# Nanobody design against a resuscitation-promoting factor domain

The target was an Actinomycetota resuscitation-promoting factor core lysozyme-like domain-containing protein.

Target sequence: MPPGWQPLGGTFACIRQMESSDNYSEPGGGAYQFLDSTWHSLGQPGTASDAPPWVQDAMAVELQQRSGWSQWTTAPLCGR

Starting nanobody, numbered sequentially along the chain: EVQLVESGGGLVQAGGSLRLSCAASGFTVSGKLVTWYRQAPGKEREWVAAIGRLGTIKYADSVKGRFTISRDNSKNTVYLQMNSLKPEDTAVYYCNVVDKTPTEPPIHYWGQGTQVTVSS

Here is the predicted structure of the unmutated complex.
């Protein structure tokens, strides 16, 4: 675990709550419920639930920056 | 055959209550995101209440404290209890179910809607 790491707040926290009840180990794509194909397109192996929480957070940021909030059907519920 | 059917709408006086049902057949509502939307004439469709895959509930600010979403998996139905209704709640109400797995893109199911009319 990186020193000082904390889970992302704001919209990302709201998405995690709606997608997985904020559970980075949630089956079916981890805290953000990544599709496996999306996860692999971000350069990550396996399924997102197998990755550490700070990797899942980093990939959520990268995905949002590359493809926008439309990647999550829950994002409108979170103000996006 | 896959269906999602809203019911329970009607005409009610301000301050009254209605309970909407969203009944699914051909798929299950358990473990899926279910969102109630509404659309008034000339306005964009807006979400009002949602229940997540694992039961996390969220309400739009305009309905907090007045509306309650619930899910009954044994009846394969999601409910919207609407209390203290106001004329501004007048709209067609739709339920949306999102079916998503790690290996397949999301599938959206929509009902045809049920009319709620609140008279002053």
């Amino acid at each position: 675990m990186p020193p000082g790491w904390q889970p992302l707040g704001g919209t990302f926290a709201c998405i995690r709550q709606m997608e997985s009840s904020d559970n980075y180990s949630e089956p079916g794509g981890g805290a953000y419920q990544f599709l496996d194909s999306t996860w692999h397109s971000l350069g990550q192996p396996g399924t997102a639930s197998d990755a550490p929480p700070w990797v899942q957070d980093a990939m959520a940021v990268e995905l949002q920056q590359r493809s926008g909030w439309s990647q999550w059907t829950t994002a409108p519920l979170c103000g996006r | 055959e896959v269906q999602l059917v809203e019911s329970g709408g009607g005409l009610v006086q301000a301050g009254g209550s209605l309970r909407l049902s969203c009944a699914a057949s051909g798929f299950t509502v358990s473990g899926k995101l279910v969102t109630w939307y509404r659309q008034a004439p000339g306005k964009e469709r807006e979400w009002v209440a949602a229940i997540g895959r694992l039961g996390t509930i969220k309400y739009a600010d305009s309905v907090k404290g007045r509306f309650t979403i619930s899910r009954d998996n044994s009846k394969n139905t999601v409910y919207l209890q609407m209390n203290s209704l106001k004329p501004e709640d007048t709209a067609v109400y739709y339920c949306n179910v999102v079916d998503k797995t790690p290996t397949e893109p999301p599938i959206h199911y929509w009902g045809q809607g049920t009319q709620v009319t609140v008279s002053s």

All structures and effects described here came from computational prediction rather than measurement, and real binding may differ.

## CDR1 and CDR3 contacts

The first candidate was L33S/K100N, and the predicted verdict was a badly impaired binder. In CDR1, L33 had rested against target L77, while in CDR3, K100 had hydrogen-bonded to the backbone of target Q33 and lain along L35. Serine kept no stable contact, and asparagine only grazed target E19. Both side chains were probably too short for those jobs, so the starting sequence remained the working design.

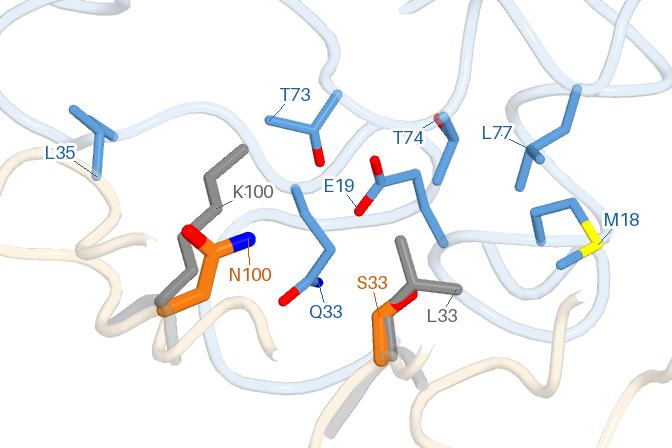
L33S/K100N near target Q33, L35 and L77, with old side chains in gray, new ones in orange and target residues in blue. Here and below, any dashes link polar atoms that lie close in one sampled model; the text follows the consensus of the predictions, so the two can differ.

## CDR2 and the middle of CDR3

The T56N/E104F form was predicted to grip the target more tightly. In CDR2, T56 had hydrogen-bonded to target S21 and the Q17 backbone, whereas asparagine bonded to the backbones of both Q17 and M18, a good use of its amide. In CDR3, E104 had only brushed target L35, but phenylalanine lay against Q71. Binder L33 now met target T73 and T74, and V98 met T73, although P102 lost its contacts with target G28 and D36. Either replacement could have driven the gain, and both entered the working design.

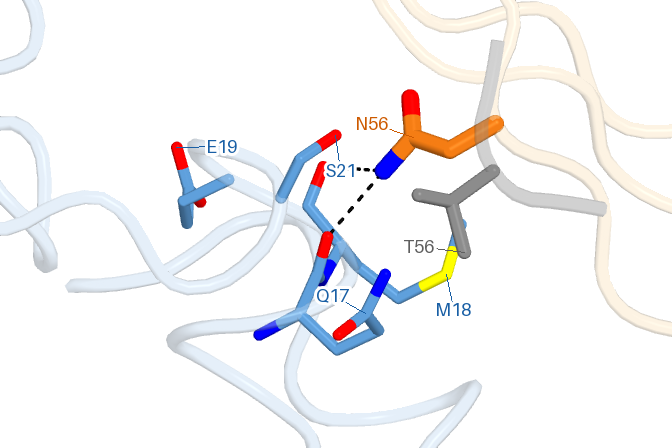
T56N beside target Q17, M18, E19 and S21.

R53F/P102Y came out as strongly affinity-reducing in the prediction, and the model found no reliable pose. R53 in CDR2 had hydrogen-bonded to the target E19 backbone and formed a salt bridge with E26, neither of which a phenyl ring can do. P102 had only skimmed target L35 and S37, so losing arginine seemed the likelier cause.

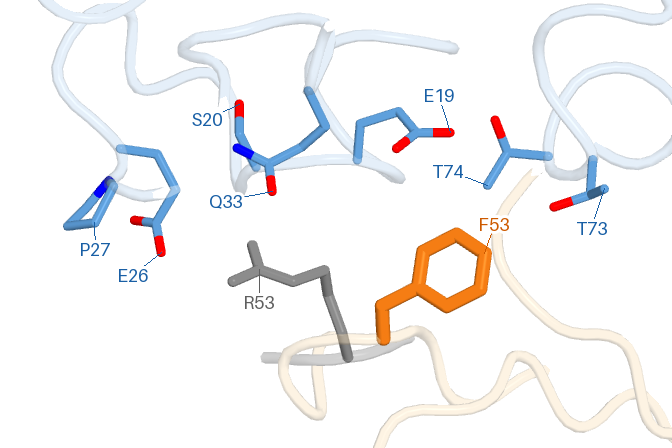
R53F with target E19, E26 and Q33.

Modelled with the target, L54P/F104W appeared to be a much weaker binder. L54 in CDR2 had leaned on target S20 and E26. Proline held no lasting contact, and neighbouring R53 lost its bond to the E19 backbone. Tryptophan still reached target Q71 and added S70, which suggested that the trouble lay with proline constraining CDR2.

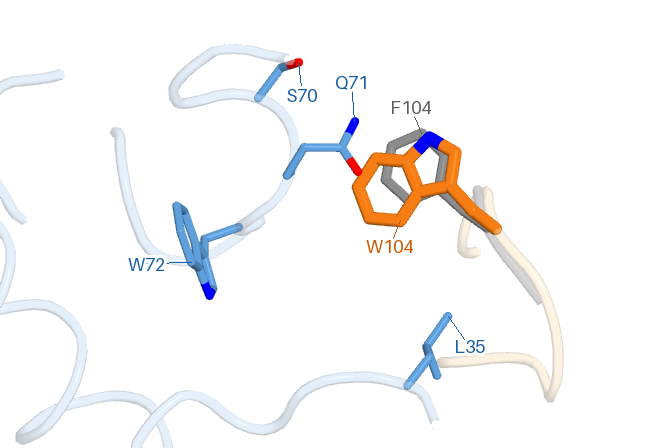
F104W beside target S70, Q71 and W72.

For R53Y/L54K, the predicted binding outlook was negative. Tyrosine gave up arginine's salt bridge to target E26, instead touching E19 and T74 and hydrogen-bonding to T73 and the M18 backbone. Lysine kept leucine's contacts with S20 and E26 and took over the salt bridge. That may have softened the loss, but N56 let go of the target M18 backbone and F104 left Q71. The working design stayed as it was.

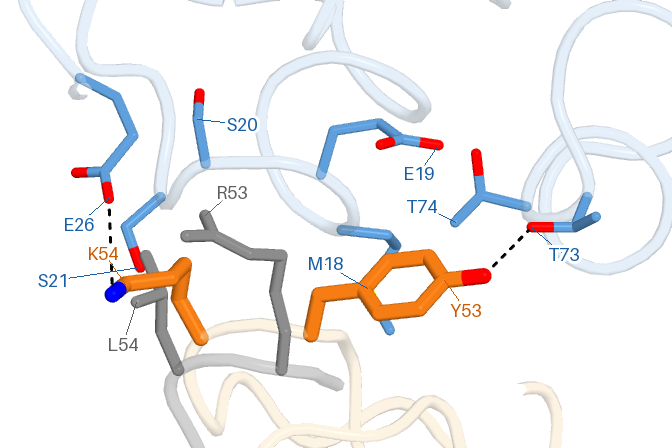
R53Y/L54K among target E19, S20, E26, T73 and T74.

The computed verdict on R53T/P102M was a severely impaired binder, with no trustworthy placement on the target. Threonine has neither the length nor the charge that let R53 link target E19 and E26. Methionine replaced a proline with only marginal contacts, though it could also have changed the shape of CDR3.

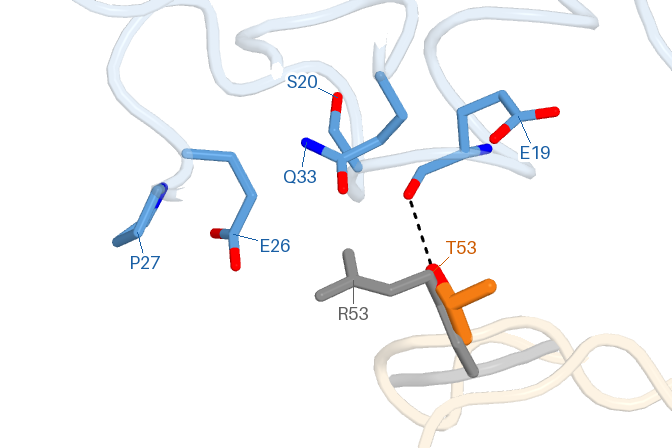
R53T with target E19, S20 and E26.

## CDR1, CDR2 and their CDR3 neighbours

The L33I/F104E form was expected to hold the target far less tightly. Leucine had covered target T73 and T74, but isoleucine, which branches closer to the backbone, kept only T74. Returning to glutamate at 104 traded the ring's contact with target Q71 for a slight touch on L35. Binder N56 also lost both of its bonds to the target backbone, so the effects reached beyond the replaced positions.

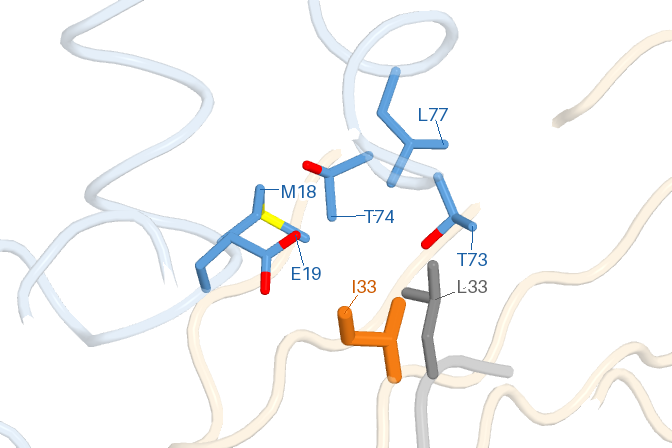
L33I near target T73, T74 and L77.

L54F/T101L was predicted to reduce affinity sharply, and no dependable complex emerged. Phenylalanine may have been too bulky for leucine's place against target S20 and E26. T101 in CDR3 had hardly touched target L35, and its share of the loss could not be separated out.

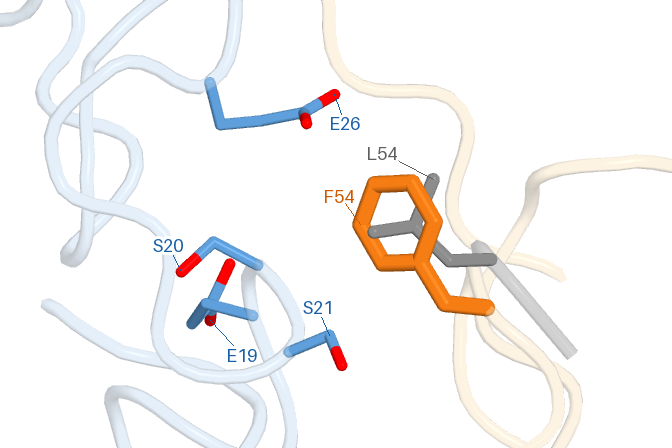
L54F beside target S20, S21 and E26.

In the model, L33W/K100S/P102D seemed a far weaker binder and could not be placed with confidence. Tryptophan put a large ring where leucine had fitted against target T73 and T74. Serine probably could not reach the target Q33 backbone as lysine had, and aspartate added charge near L35 and S37. Any of these could have contributed.

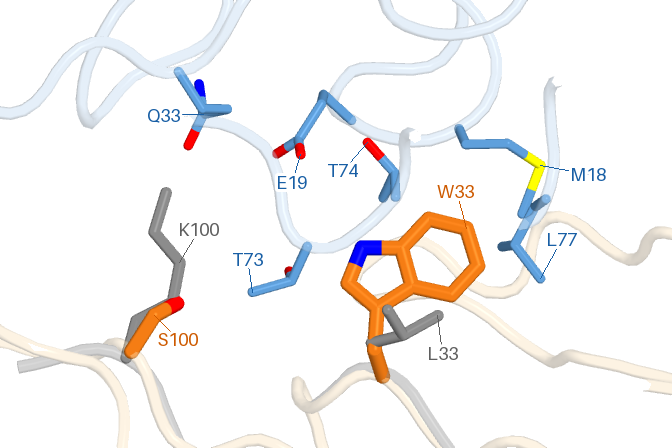
L33W/K100S laid onto the working design's pose, near target Q33, T73 and T74.

The computed outlook for R53P/L54T was strongly negative, again without a credible pose. Proline removed the side chain that had engaged target E19 and E26, and threonine offered less hydrophobic surface than leucine to S20 and E26. With both changes in CDR2, the result pointed to that loop as an anchor.

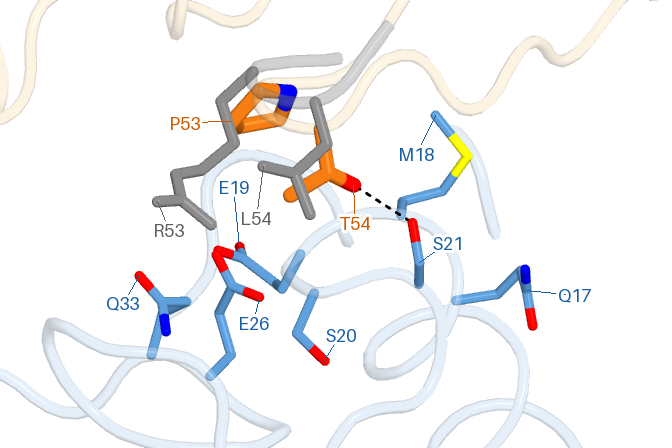
R53P/L54T facing target E19, S20 and E26.

L54N/P102E drew a predicted verdict of much poorer binding. Asparagine swapped leucine's packing on target S20 and E26 for a hydrogen bond to E26, while binder R53 lost its hold on both E26 and the E19 backbone. Glutamate at 102 stayed as peripheral as proline had been. The new hydrogen bond seemed a poor exchange for arginine's interactions.

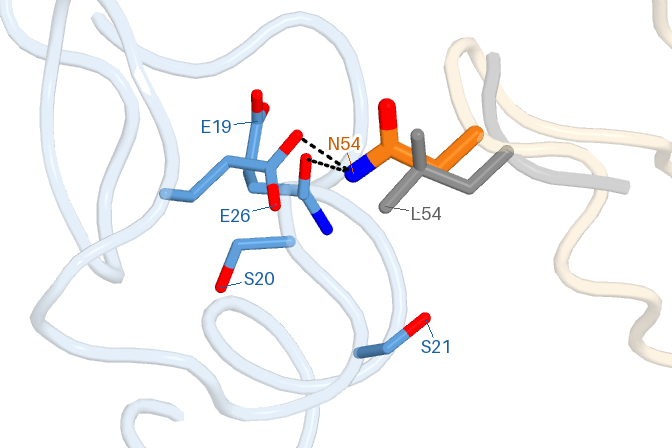
L54N next to target S20 and E26.

The T35N/P106D form was predicted to grip far more weakly, and its position on the target was unresolved. Binder T35 in CDR1 had only grazed target L77, while P106 in CDR3 had sat against T73. Aspartate replaced that rigid, nonpolar ring with a charge, possibly loosening the loop, although asparagine could have contributed too.

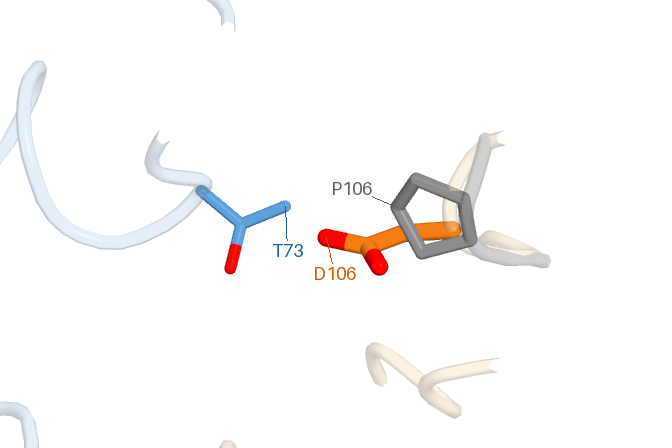
P106D laid onto the working design's pose, beside target T73.

The prediction marked N56G/F104Y as heavily affinity-reducing. Without a side chain, glycine lost asparagine's bonds to the target Q17 and M18 backbones and bonded to S21 through its own backbone instead. Tyrosine differs from phenylalanine by just a hydroxyl, yet it left target Q71 and found no stable partner. Binder L33 and R53 also shifted their contacts, suggesting that the interface had rearranged. The working design still carried only T56N/E104F.

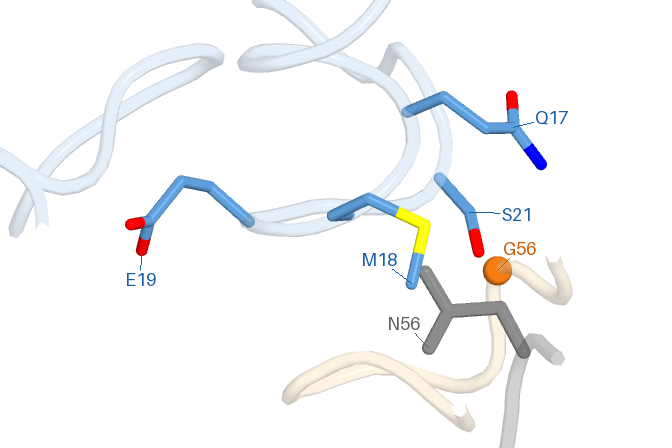
N56G beside target Q17, M18 and S21.

## CDR3 and the target's G28–S37 stretch

K100R/P102S, modelled in the complex, looked like a stronger binder. Lysine had made a hydrogen bond to the target Q33 backbone. Arginine bonded to the G28 backbone and the Q33 side chain and lay along L35, plausibly because its guanidinium can donate hydrogen bonds in several directions. At 102, proline's glancing contact gave way to a backbone hydrogen bond with target S37, perhaps helped by serine's backbone NH, which proline lacks. Both replacements joined the working design, with the credit shared.

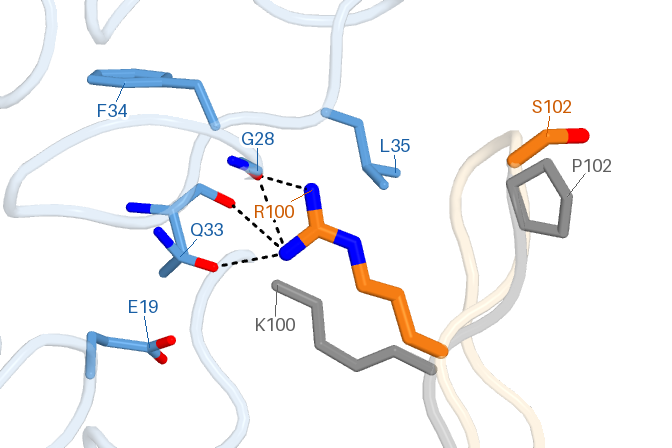
K100R/P102S near target G28, Q33, F34 and L35.

For D99A/T103S/H108Q, all in CDR3, the predicted outlook was positive. Position 99 had no consistent target contact before or after, 103 still only brushed target L35 and S37, and 108 still only brushed T73. These contacts did not explain the gain, which may have come from loop shape or from removing a negative charge. All three were carried into the working design.

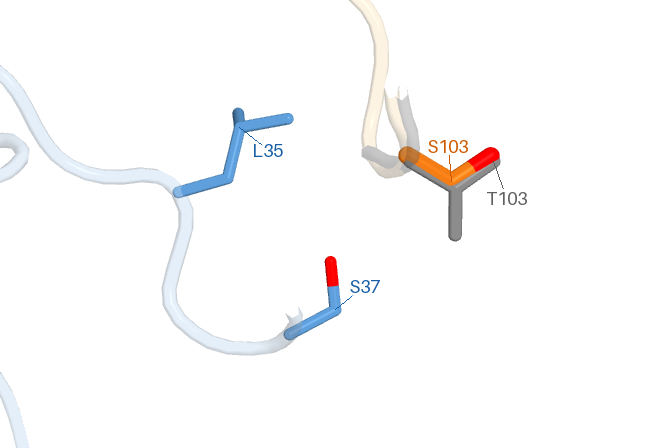
T103S near target L35 and S37.

The modelled verdict on R100K/F104R/Q108H was a greatly impaired binder. In the working design, R100 had bonded to the backbones of target G28, Q33 and F34 and to the Q33 side chain. Lysine kept only the packing on L35, so positive charge alone seemed insufficient. Arginine at 104 abandoned phenylalanine's place on target S70 and Q71 and merely skirted L35, S37 and T38. Position 108 remained marginal, making the other two replacements the likelier causes.

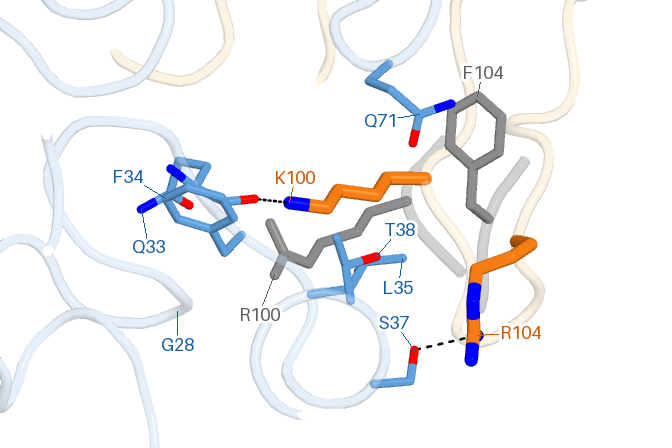
R100K/F104R with target G28, Q33, F34, L35 and Q71.

## The patch at target T73 and T74

The L33T/V98D form was expected to hold the target less tightly. Threonine retained only a faint touch on target T74, where leucine had covered T73 and T74. In CDR3, aspartate kept valine's contact with T73 and added a hydrogen bond, but the cost of shedding water from a carboxylate may have offset it. Binder F104 also lost target S70. The patch seemed to prefer nonpolar partners, and neither replacement was kept.

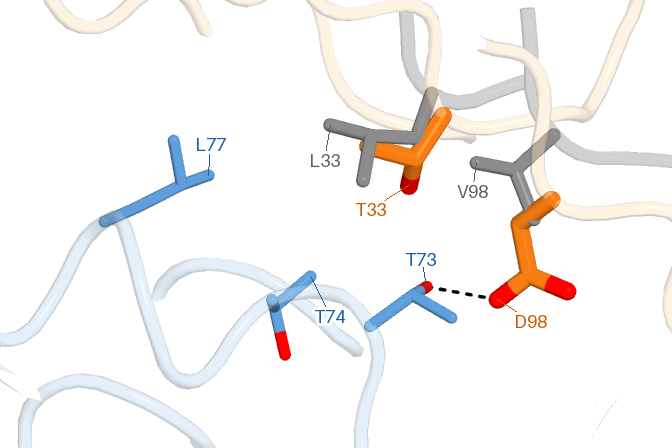
L33T/V98D near target T73, T74 and L77.

## The whole interface

The best design overall carried T56N/D99A/K100R/P102S/T103S/E104F/H108Q. It was predicted to bind far better than the starting nanobody, with a confidently modelled interface.

Final sequence: EVQLVESGGGLVQAGGSLRLSCAASGFTVSGKLVTWYRQAPGKEREWVAAIGRLGNIKYADSVKGRFTISRDNSKNTVYLQMNSLKPEDTAVYYCNVVARTSSFPPIQYWGQGTQVTVSS

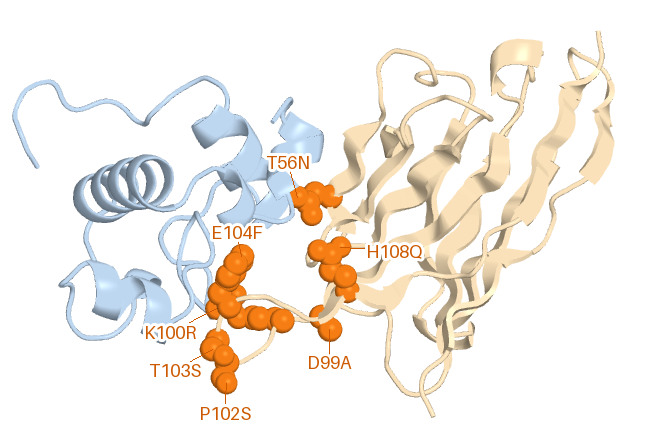
The final complex, with the target in pale blue, the binder in pale orange and side chains that differ from the start as orange spheres.

Since replacements were always made in groups, the preference at each position was an inference. In CDR2, the predictions favored arginine at 53 to join the target E19 backbone and E26, leucine at 54 against S20 and E26, and asparagine at 56 for the Q17 and M18 backbones. In CDR3, they favored arginine at 100 for target G28, Q33, F34 and L35, serine at 102 with its backbone bonded to S37, and phenylalanine at 104 on S70 and Q71.

They also favored modestly sized aliphatic residues over the target's threonines, with binder L33 on T73 and T74 and V98 on T73. Binder W47, A50 and K58 surrounded target L77, with K58 also reaching C14 and M18, but those positions were never varied.

The changes to avoid, according to the predictions, were losing the arginine at 53, replacing the leucine at 33 or 54, shortening the side chain at 100 and putting a charge at 104. Overall, the models favored hydrogen-bond donors facing the target's exposed backbone, supported by closely fitting nonpolar side chains.